The target was an autotransporter outer membrane beta-barrel domain-containing protein from Shewanella, or possibly one domain of it: MALLIPSITLSSGLELTNALAVVSDLNVSNNVSTSERLDVVSSPGDGDAVNEHYQIVTTSHGGKNASFMVSVFMNEQAFNDGKPPIEQLKEGRSTKVFSVNLLADEYKELEARTAAYSHLVKQTGFIDSVSIETLSV

The starting binder was a nanobody, numbered here straight along its chain: QVQLQESGGGLVQAGGSLRLSCAASGSTISDYHNTWYRQAPGKQREWVATMFLSGSTHYASSVEGRFTLSRDNAKNTVYLQMNSLKPEDTAVYYCNLNHLPEHYWGQGTQVTVSS

A model of the two together, with the target as the first chain:
Amino acid sequence: MALLIPSITLSSGLELTNALAVVSDLNVSNNVSTSERLDVVSSPGDGDAVNEHYQIVTTSHGGKNASFMVSVFMNEQAFNDGKPPIEQLKEGRSTKVFSVNLLADEYKELEARTAAYSHLVKQTGFIDSVSIETLSV
Amino acid sequence: QVQLQESGGGLVQAGGSLRLSCAASGSTISDYHNTWYRQAPGKQREWVATMFLSGSTHYASSVEGRFTLSRDNAKNTVYLQMNSLKPEDTAVYYCNLNHLPEHYWGQGTQVTVSS
């Protein structure tokens, strides 16, 4: 999977048409913990009364996140031919690191790579991009 | 439920032409990027052409100048016009609609180009 971008201007001022953006250096951190306990919970009863009963209470804490960088290739053919990327996207002089909360409702049913691309297409400069399948996935 | 139905495949001699159709139901085709892929036996699926939401079209170098995408919004259908066909164009052609995270695939249509 990659993004086909009709037009992009790189930080160097280089303009590309039909560039290919690839999510690189994808790291997933999963620190979610789940616990269950038998607990007494309250529910509304008759009038002002409350009912108490036992149930299994499940709690979860921690986070699940992905971080990634983006490598830009001259075009789809250059990527398939194994040529190196033109550059990794920068923020100022540093490589830009993107992050995504994999527990967000829009991402929690997605594989991490798909969530990364779904996040990326919302970013400035990528709105007119489209995901394509590439020979190297 | 979004469904894609490809049609227009078949057997054609080299130098001939075919027009593939991809009819969508359950969605409006202009709300998605449309991409065609092809897969020859024993090979990986390869990108052929894409029509962006804007209507701009882009082609793999192997088909540029021979293949043309078009769209008919009234029929909710995308077309791939394939001219000057070569034996190496022989493959199953797949229609795809995507607007991440949504992806939809057709079942494919066979194109066979004889020498």
């Amino acid at each position: 999977m990659a993004l086909l971008i009709p037009s992009i201007t790189l930080s160097s001022g280089l303009e590309l048409t039909n560039a290919l953006a690839v999510v690189s250096d994808l790291n997933v951190s999963n620190n979610v913990s789940t616990s269950e306990r038998l607990d007494v919970v309250s529910s509304p009863g008759d009038g002002d009364a409350v009912n108490e009963h036992y149930q299994i209470v499940t709690t979860s804490h921690g986070g699940k996140n992905a971080s990634f960088m983006v490598s830009v290739f001259m075009n789809e053919q250059a990527f398939n031919d194994g040529k190196p990327p033109i550059e990794q996207l920068k923020e100022g002089r540093s490589t830009k690191v993107f992050s995504v909360n994999l527990l967000a409702d829009e991402y929690k049913e997605l594989e991490a790579r798909t969530a990364a691309y779904s996040h990326l297409v919302k970013q400035t400069g990528f709105i007119d991009s489209v995901s394509i399948e590439t020979l190297s996935v | 439920q979004v469904q894609l139905q490809e049609s227009g495949g078949g057997l054609v001699q080299a130098g001939g032409s075919l027009r593939l159709s991809c009819a969508a139901s359950g969605s409006t085709i202009s709300d998605y990027h449309n991409t065609w892929y092809r897969q020859a036996p024993g090979k990986q699926r390869e990108w052929v052409a894409t029509m962006f939401l804007s209507g701009s079209t882009h082609y793999a170098s192997s088909v540029e100048g021979r293949f043309t995408l078009s769209r008919d919004n009234a029929k909710n259908t995308v077309y791939l016009q394939m001219n000057s066909l070569k034996p190496e164009d022989t493959a199953v052609y797949y229609c795809n609609l995507n607007h991440l995270p949504e992806h939809y695939w057709g079942q494919g249509t066979q194109v066979t180009v004889s020498s």

The site spanned the target's strand residues L4, N18 and V130 to I132, loop residues such as P6, D128 and E133, and helical patches around E76 and S118. All three CDRs and part of the framework faced it. Every structure and outcome here was computed, and none was measured.

The first step was P101→W in CDR3, and its predicted binding outlook was negative. The proline had rested against the target's L110, whereas the tryptophan variant had no reliable pose. The large ring may have been hard to accommodate.

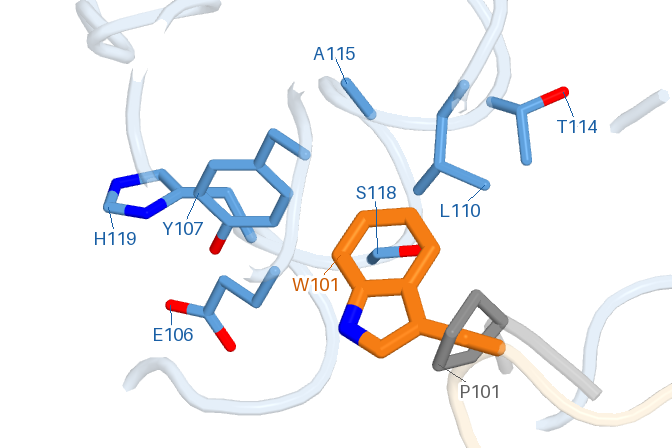
P101→W laid onto the earlier pose near the target's L110 and S118, with the old side chain gray, the new one orange and target residues blue. Dashes in these pictures mark polar contacts in a single prediction; the text counts only contacts that most of the models share.

With T35→D in CDR1 and N98→G in CDR3, the binder was predicted to bind much worse. T35 had grazed the target's I132, while N98 had packed on its V130 and hydrogen-bonded to its S131. No dependable pose remained. Either a charge near hydrophobic residues or the missing asparagine side chain could have been responsible.

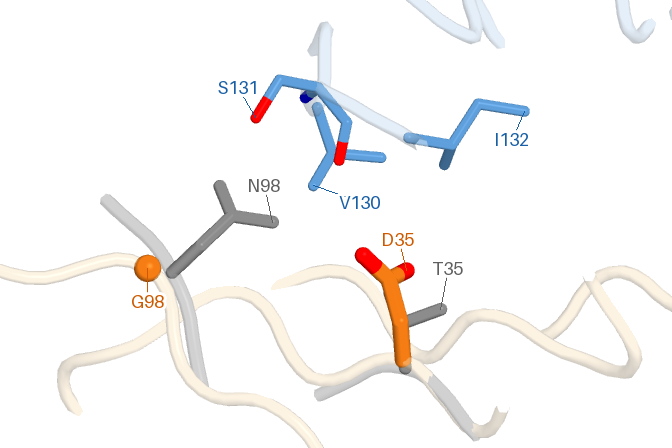
N98→G and T35→D laid onto the earlier pose, beside the target's V130, S131 and I132.

P101→D seemed to help predicted binding, and it became the current lead. The aspartate gave up the target's L110 but hydrogen-bonded to its S118 and formed a salt bridge with its K122. Those polar partners apparently outweighed the like charge of the target's nearby E106.

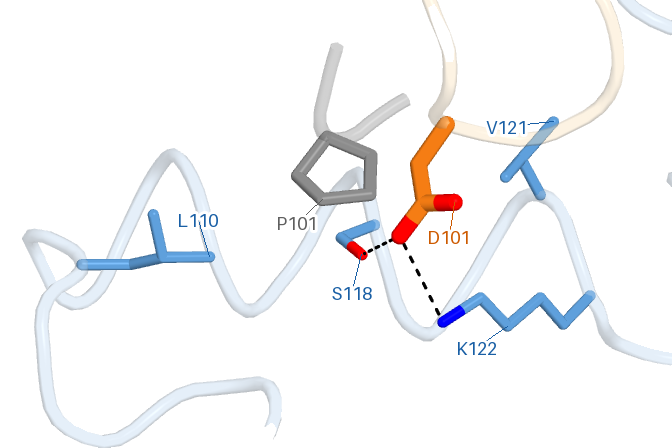
P101→D with the target's L110, S118, V121 and K122.

The variant pairing H58→Y in CDR2 with H103→Q in CDR3 looked like a better binder in the model, and both swaps were kept. Histidine 58 had touched the target's L4 and hydrogen-bonded to its N18. Tyrosine packed on both and reached further, to the target's E76, bonding to its backbone. Position 103 went from brushing the target's S131 to no stable contact. That points toward the tyrosine, though neither swap was tested alone.

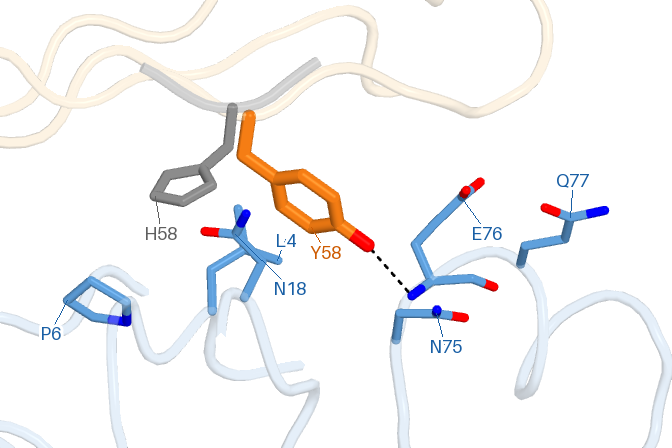
H58→Y with the target's L4, N18 and E76.

For F52→Q in CDR2 together with N98→H, the computed outlook was strongly negative. F52 had covered the target's L4, P6 and V130, and N98 had also leaned on that valine. The variant found no convincing pose. Glutamine seemed a poor match for so nonpolar a patch, but the blame could not be divided.

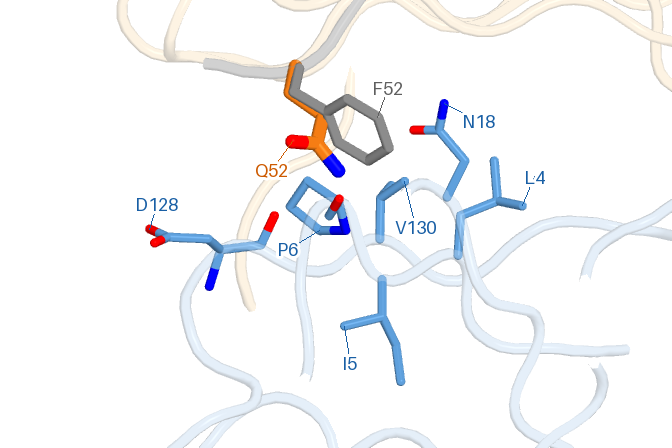
F52→Q laid onto the earlier pose, near the target's L4, P6 and V130.

With F52→T alone, the modelled binder fared far worse than the current lead. Threonine only skimmed the target's P6, D128 and V130. The binder's T50 and Y58 picked up some of that surface, but Y58 lost its bond to the target's E76. A short side chain apparently could not span the patch as the ring had.

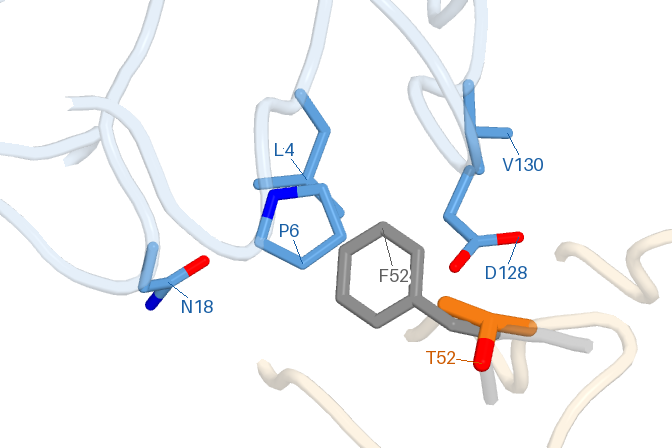
F52→T with the target's L4, P6, D128 and V130.

N98→I appeared to hurt predicted binding badly. The isoleucine packed on the target's D128 instead of V130, and the pose shifted. The binder lost H33's hydrogen bond to the target's S129 backbone, R45's salt bridge to its E133 and W47's packing on its L4. Although isoleucine might seem a natural neighbor for valine, the small polar asparagine may have been needed to seat the binder.

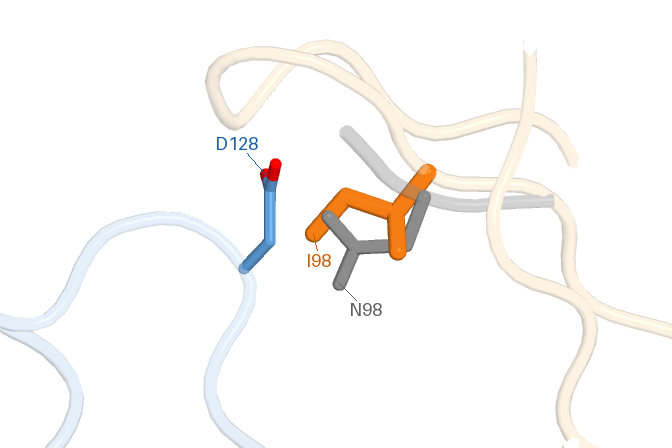
N98→I beside the target's D128, with the old binder laid onto the new pose.

The variant carrying F52→M and Y58→K came out as a much weaker binder in the prediction. Methionine still covered the target's L4, P6 and V130. Lysine, however, left the tyrosine's partners and bonded to the backbone of the target's P6 and T17. The pose moved, and the binder's D101 lost its salt bridge. New hydrogen bonds did not guarantee a better fit.

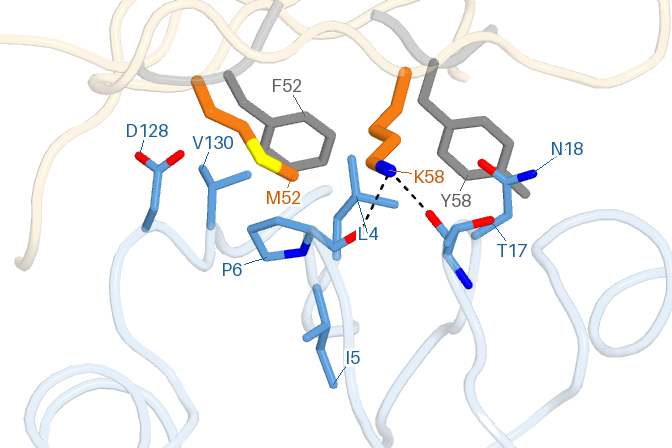
Y58→K and F52→M with the target's L4, P6, T17, N18 and V130.

For Y58→K by itself, the predicted outlook was also sharply negative. The tyrosine's contacts with the target's L4, N18 and E76 gave way to no trustworthy pose. A long, flexible, charged side chain seemed unsuited here, even with a glutamate nearby. Lysine alone could therefore account for the previous result, leaving the methionine's effect unresolved.

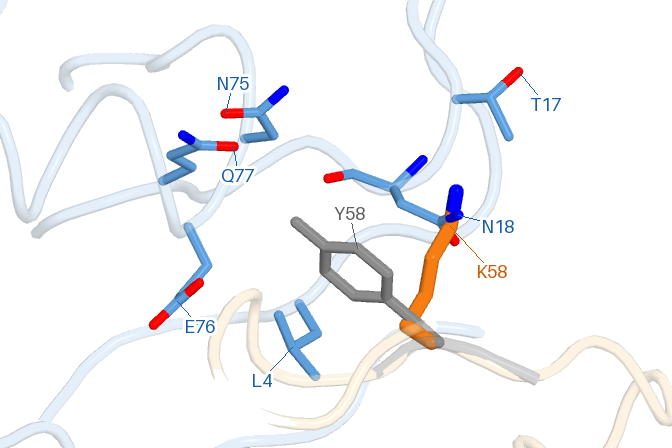
Y58→K laid onto the earlier pose, near the target's L4, N18 and E76.

With T35→L and D101→P in place, the binder was expected to bind better, and this became the current lead. Leucine packed on the target's V130, where threonine had made no lasting contact. The restored proline traded the target's S118 and K122 for its L110, while the binder's L100 settled against the target's Y117 and S118. Since aspartate had beaten proline earlier, leucine's hydrophobic packing was the likelier source of the gain, though it was not isolated.

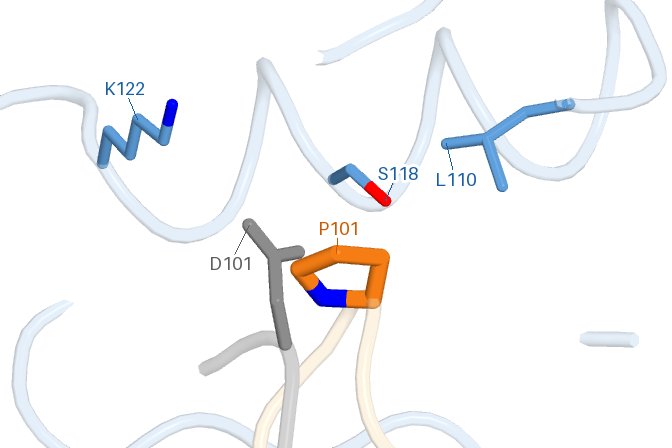
D101→P with the target's L110, S118 and K122.

F52→G seemed to do heavy damage to modelled binding. Glycine held on to none of the target's L4, P6 and V130. Fresh contacts from the binder's Y58 to the target's P6, and from Q44 to its L135, did not compensate. As with threonine, the likely problem was an uncovered hydrophobic patch.

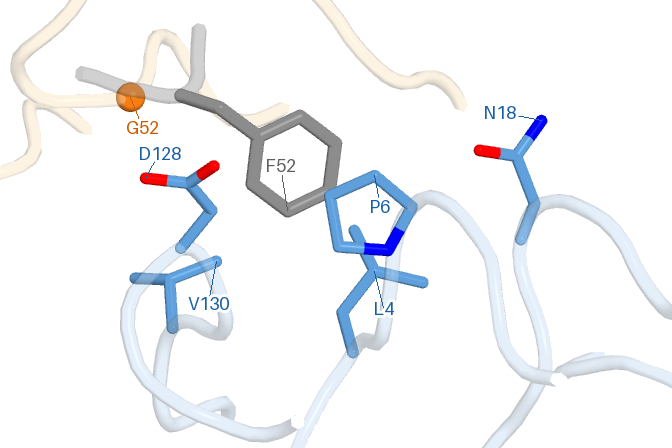
F52→G with the target's L4, P6 and V130.

The variant with L53→F and Y58→S, both in CDR2, looked neither better nor worse in the prediction, so the current lead stayed. Phenylalanine packed on the target's D128, which leucine had only brushed. Serine gave up packing on the target's L4 and N18 but hydrogen-bonded to that asparagine. Either the swaps offset each other or both mattered little, so a ring at 58 was not clearly essential.

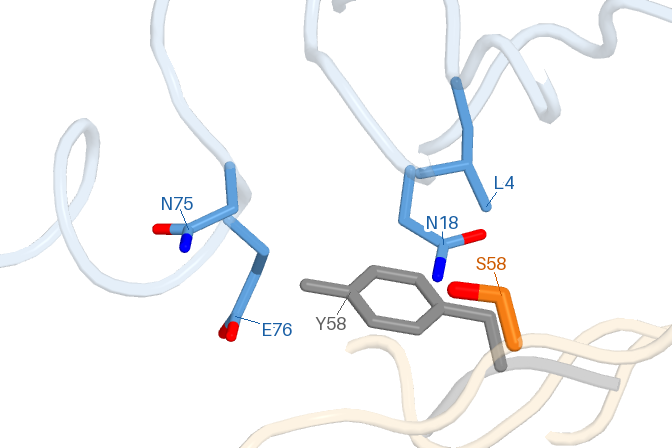
Y58→S with the target's L4, N18 and E76.

For S54→K in CDR2 with L100→S in CDR3, the computed outlook was positive, and both were carried forward. Serine 54 had hardly reached the target's D128, but the longer lysine formed a salt bridge with it. At 100, packing on the target's Y117, S118 and S131 gave way to a hydrogen bond with S118. The binder's T57 and Y58 gained hydrogen bonds to the target's N18, while Y37 moved from its E133 to its I132. Better polar pairing plausibly explained the gain, but neither swap could claim it alone.

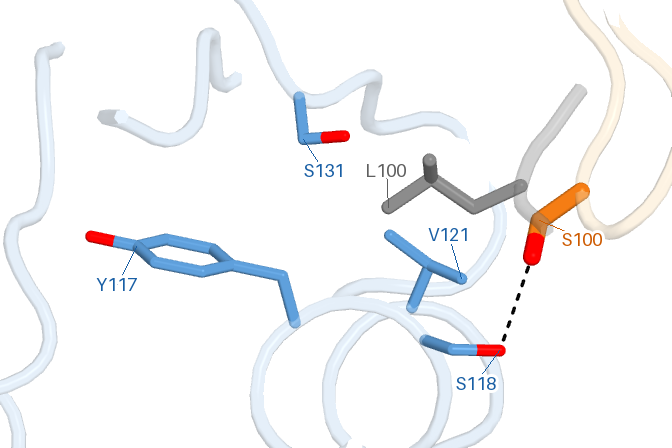
L100→S with the target's Y117, S118, V121 and S131.

With T50→W in CDR2, the binder was predicted to bind far worse. Threonine had sat against the target's L4, and tryptophan left no credible pose. There was probably too little room for it between the binder and the target's strands.

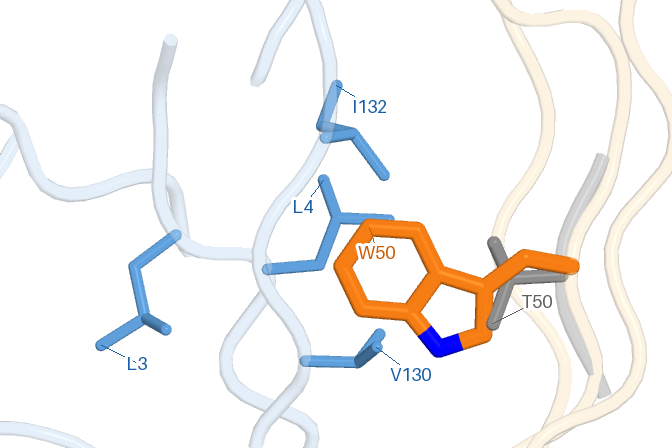
T50→W laid onto the earlier pose, near the target's L4, V130 and I132.

H33→F in CDR1 with F52→D appeared to weaken predicted binding severely. H33 had packed on the target's V130 and bonded to its S129 backbone, a bond phenylalanine's ring cannot make. The binder took a different pose, with F33 on the target's S12 and L14 and D52 making no steady contact. Both swaps removed contacts around the same valine, so either could have displaced the binder.

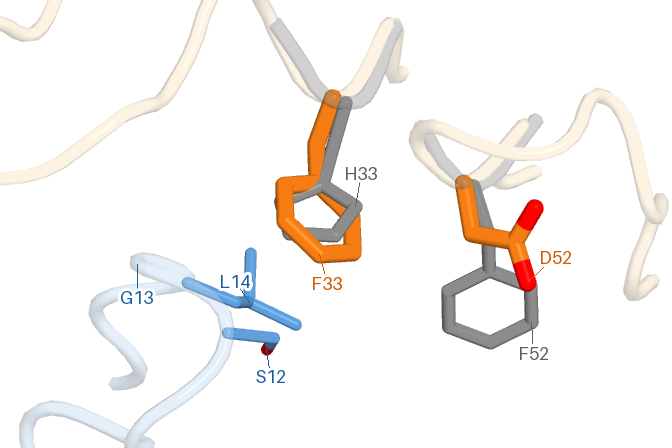
H33→F and F52→D with the target's S12, G13 and L14, the old binder laid onto the new pose.

The best design carried T35→L, S54→K, H58→Y, L100→S and H103→Q, with proline back at 101. It was predicted to bind far better than the start, through a confidently modelled interface.

Its sequence was: QVQLQESGGGLVQAGGSLRLSCAASGSTISDYHNLWYRQAPGKQREWVATMFLKGSTYYASSVEGRFTLSRDNAKNTVYLQMNSLKPEDTAVYYCNLNHSPEQYWGQGTQVTVSS

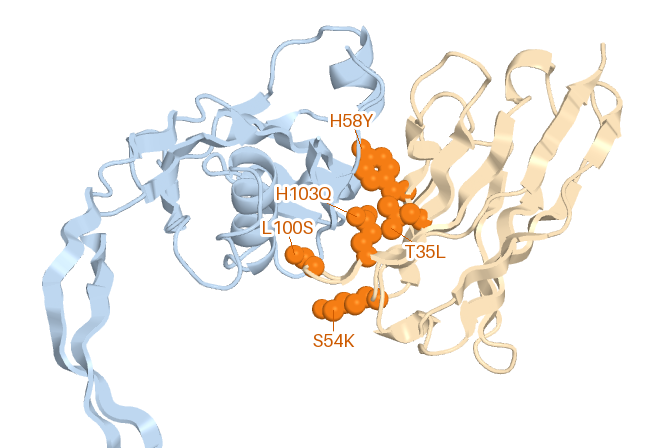
The final complex, with the target pale blue, the binder pale orange and side chains that differ from the start as orange spheres.

For this target, the predictions favored a closely fitted cover over its L4, P6, V130 and I132. On the binder, that meant phenylalanine at 52, leucine at 35, the framework's W47 and Y37, and a compact threonine at 50. They also favored keeping N98 against the target's V130 and H33 bonded to its S129 backbone.

Around that core, the preferred designs had tyrosine at 58 reaching the target's N18 and E76, lysine at 54 facing its D128, and serine at 100 bonding to its S118, although each arrived alongside another swap. Position 101 accepted proline or aspartate.

The clearest things to avoid were small side chains at 52, isoleucine at 98, lysine at 58 and tryptophan at 50 or 101. Aspartate at 35, phenylalanine at 33 and the other replacements at 52 and 98 were also suspect, but were only seen in pairs.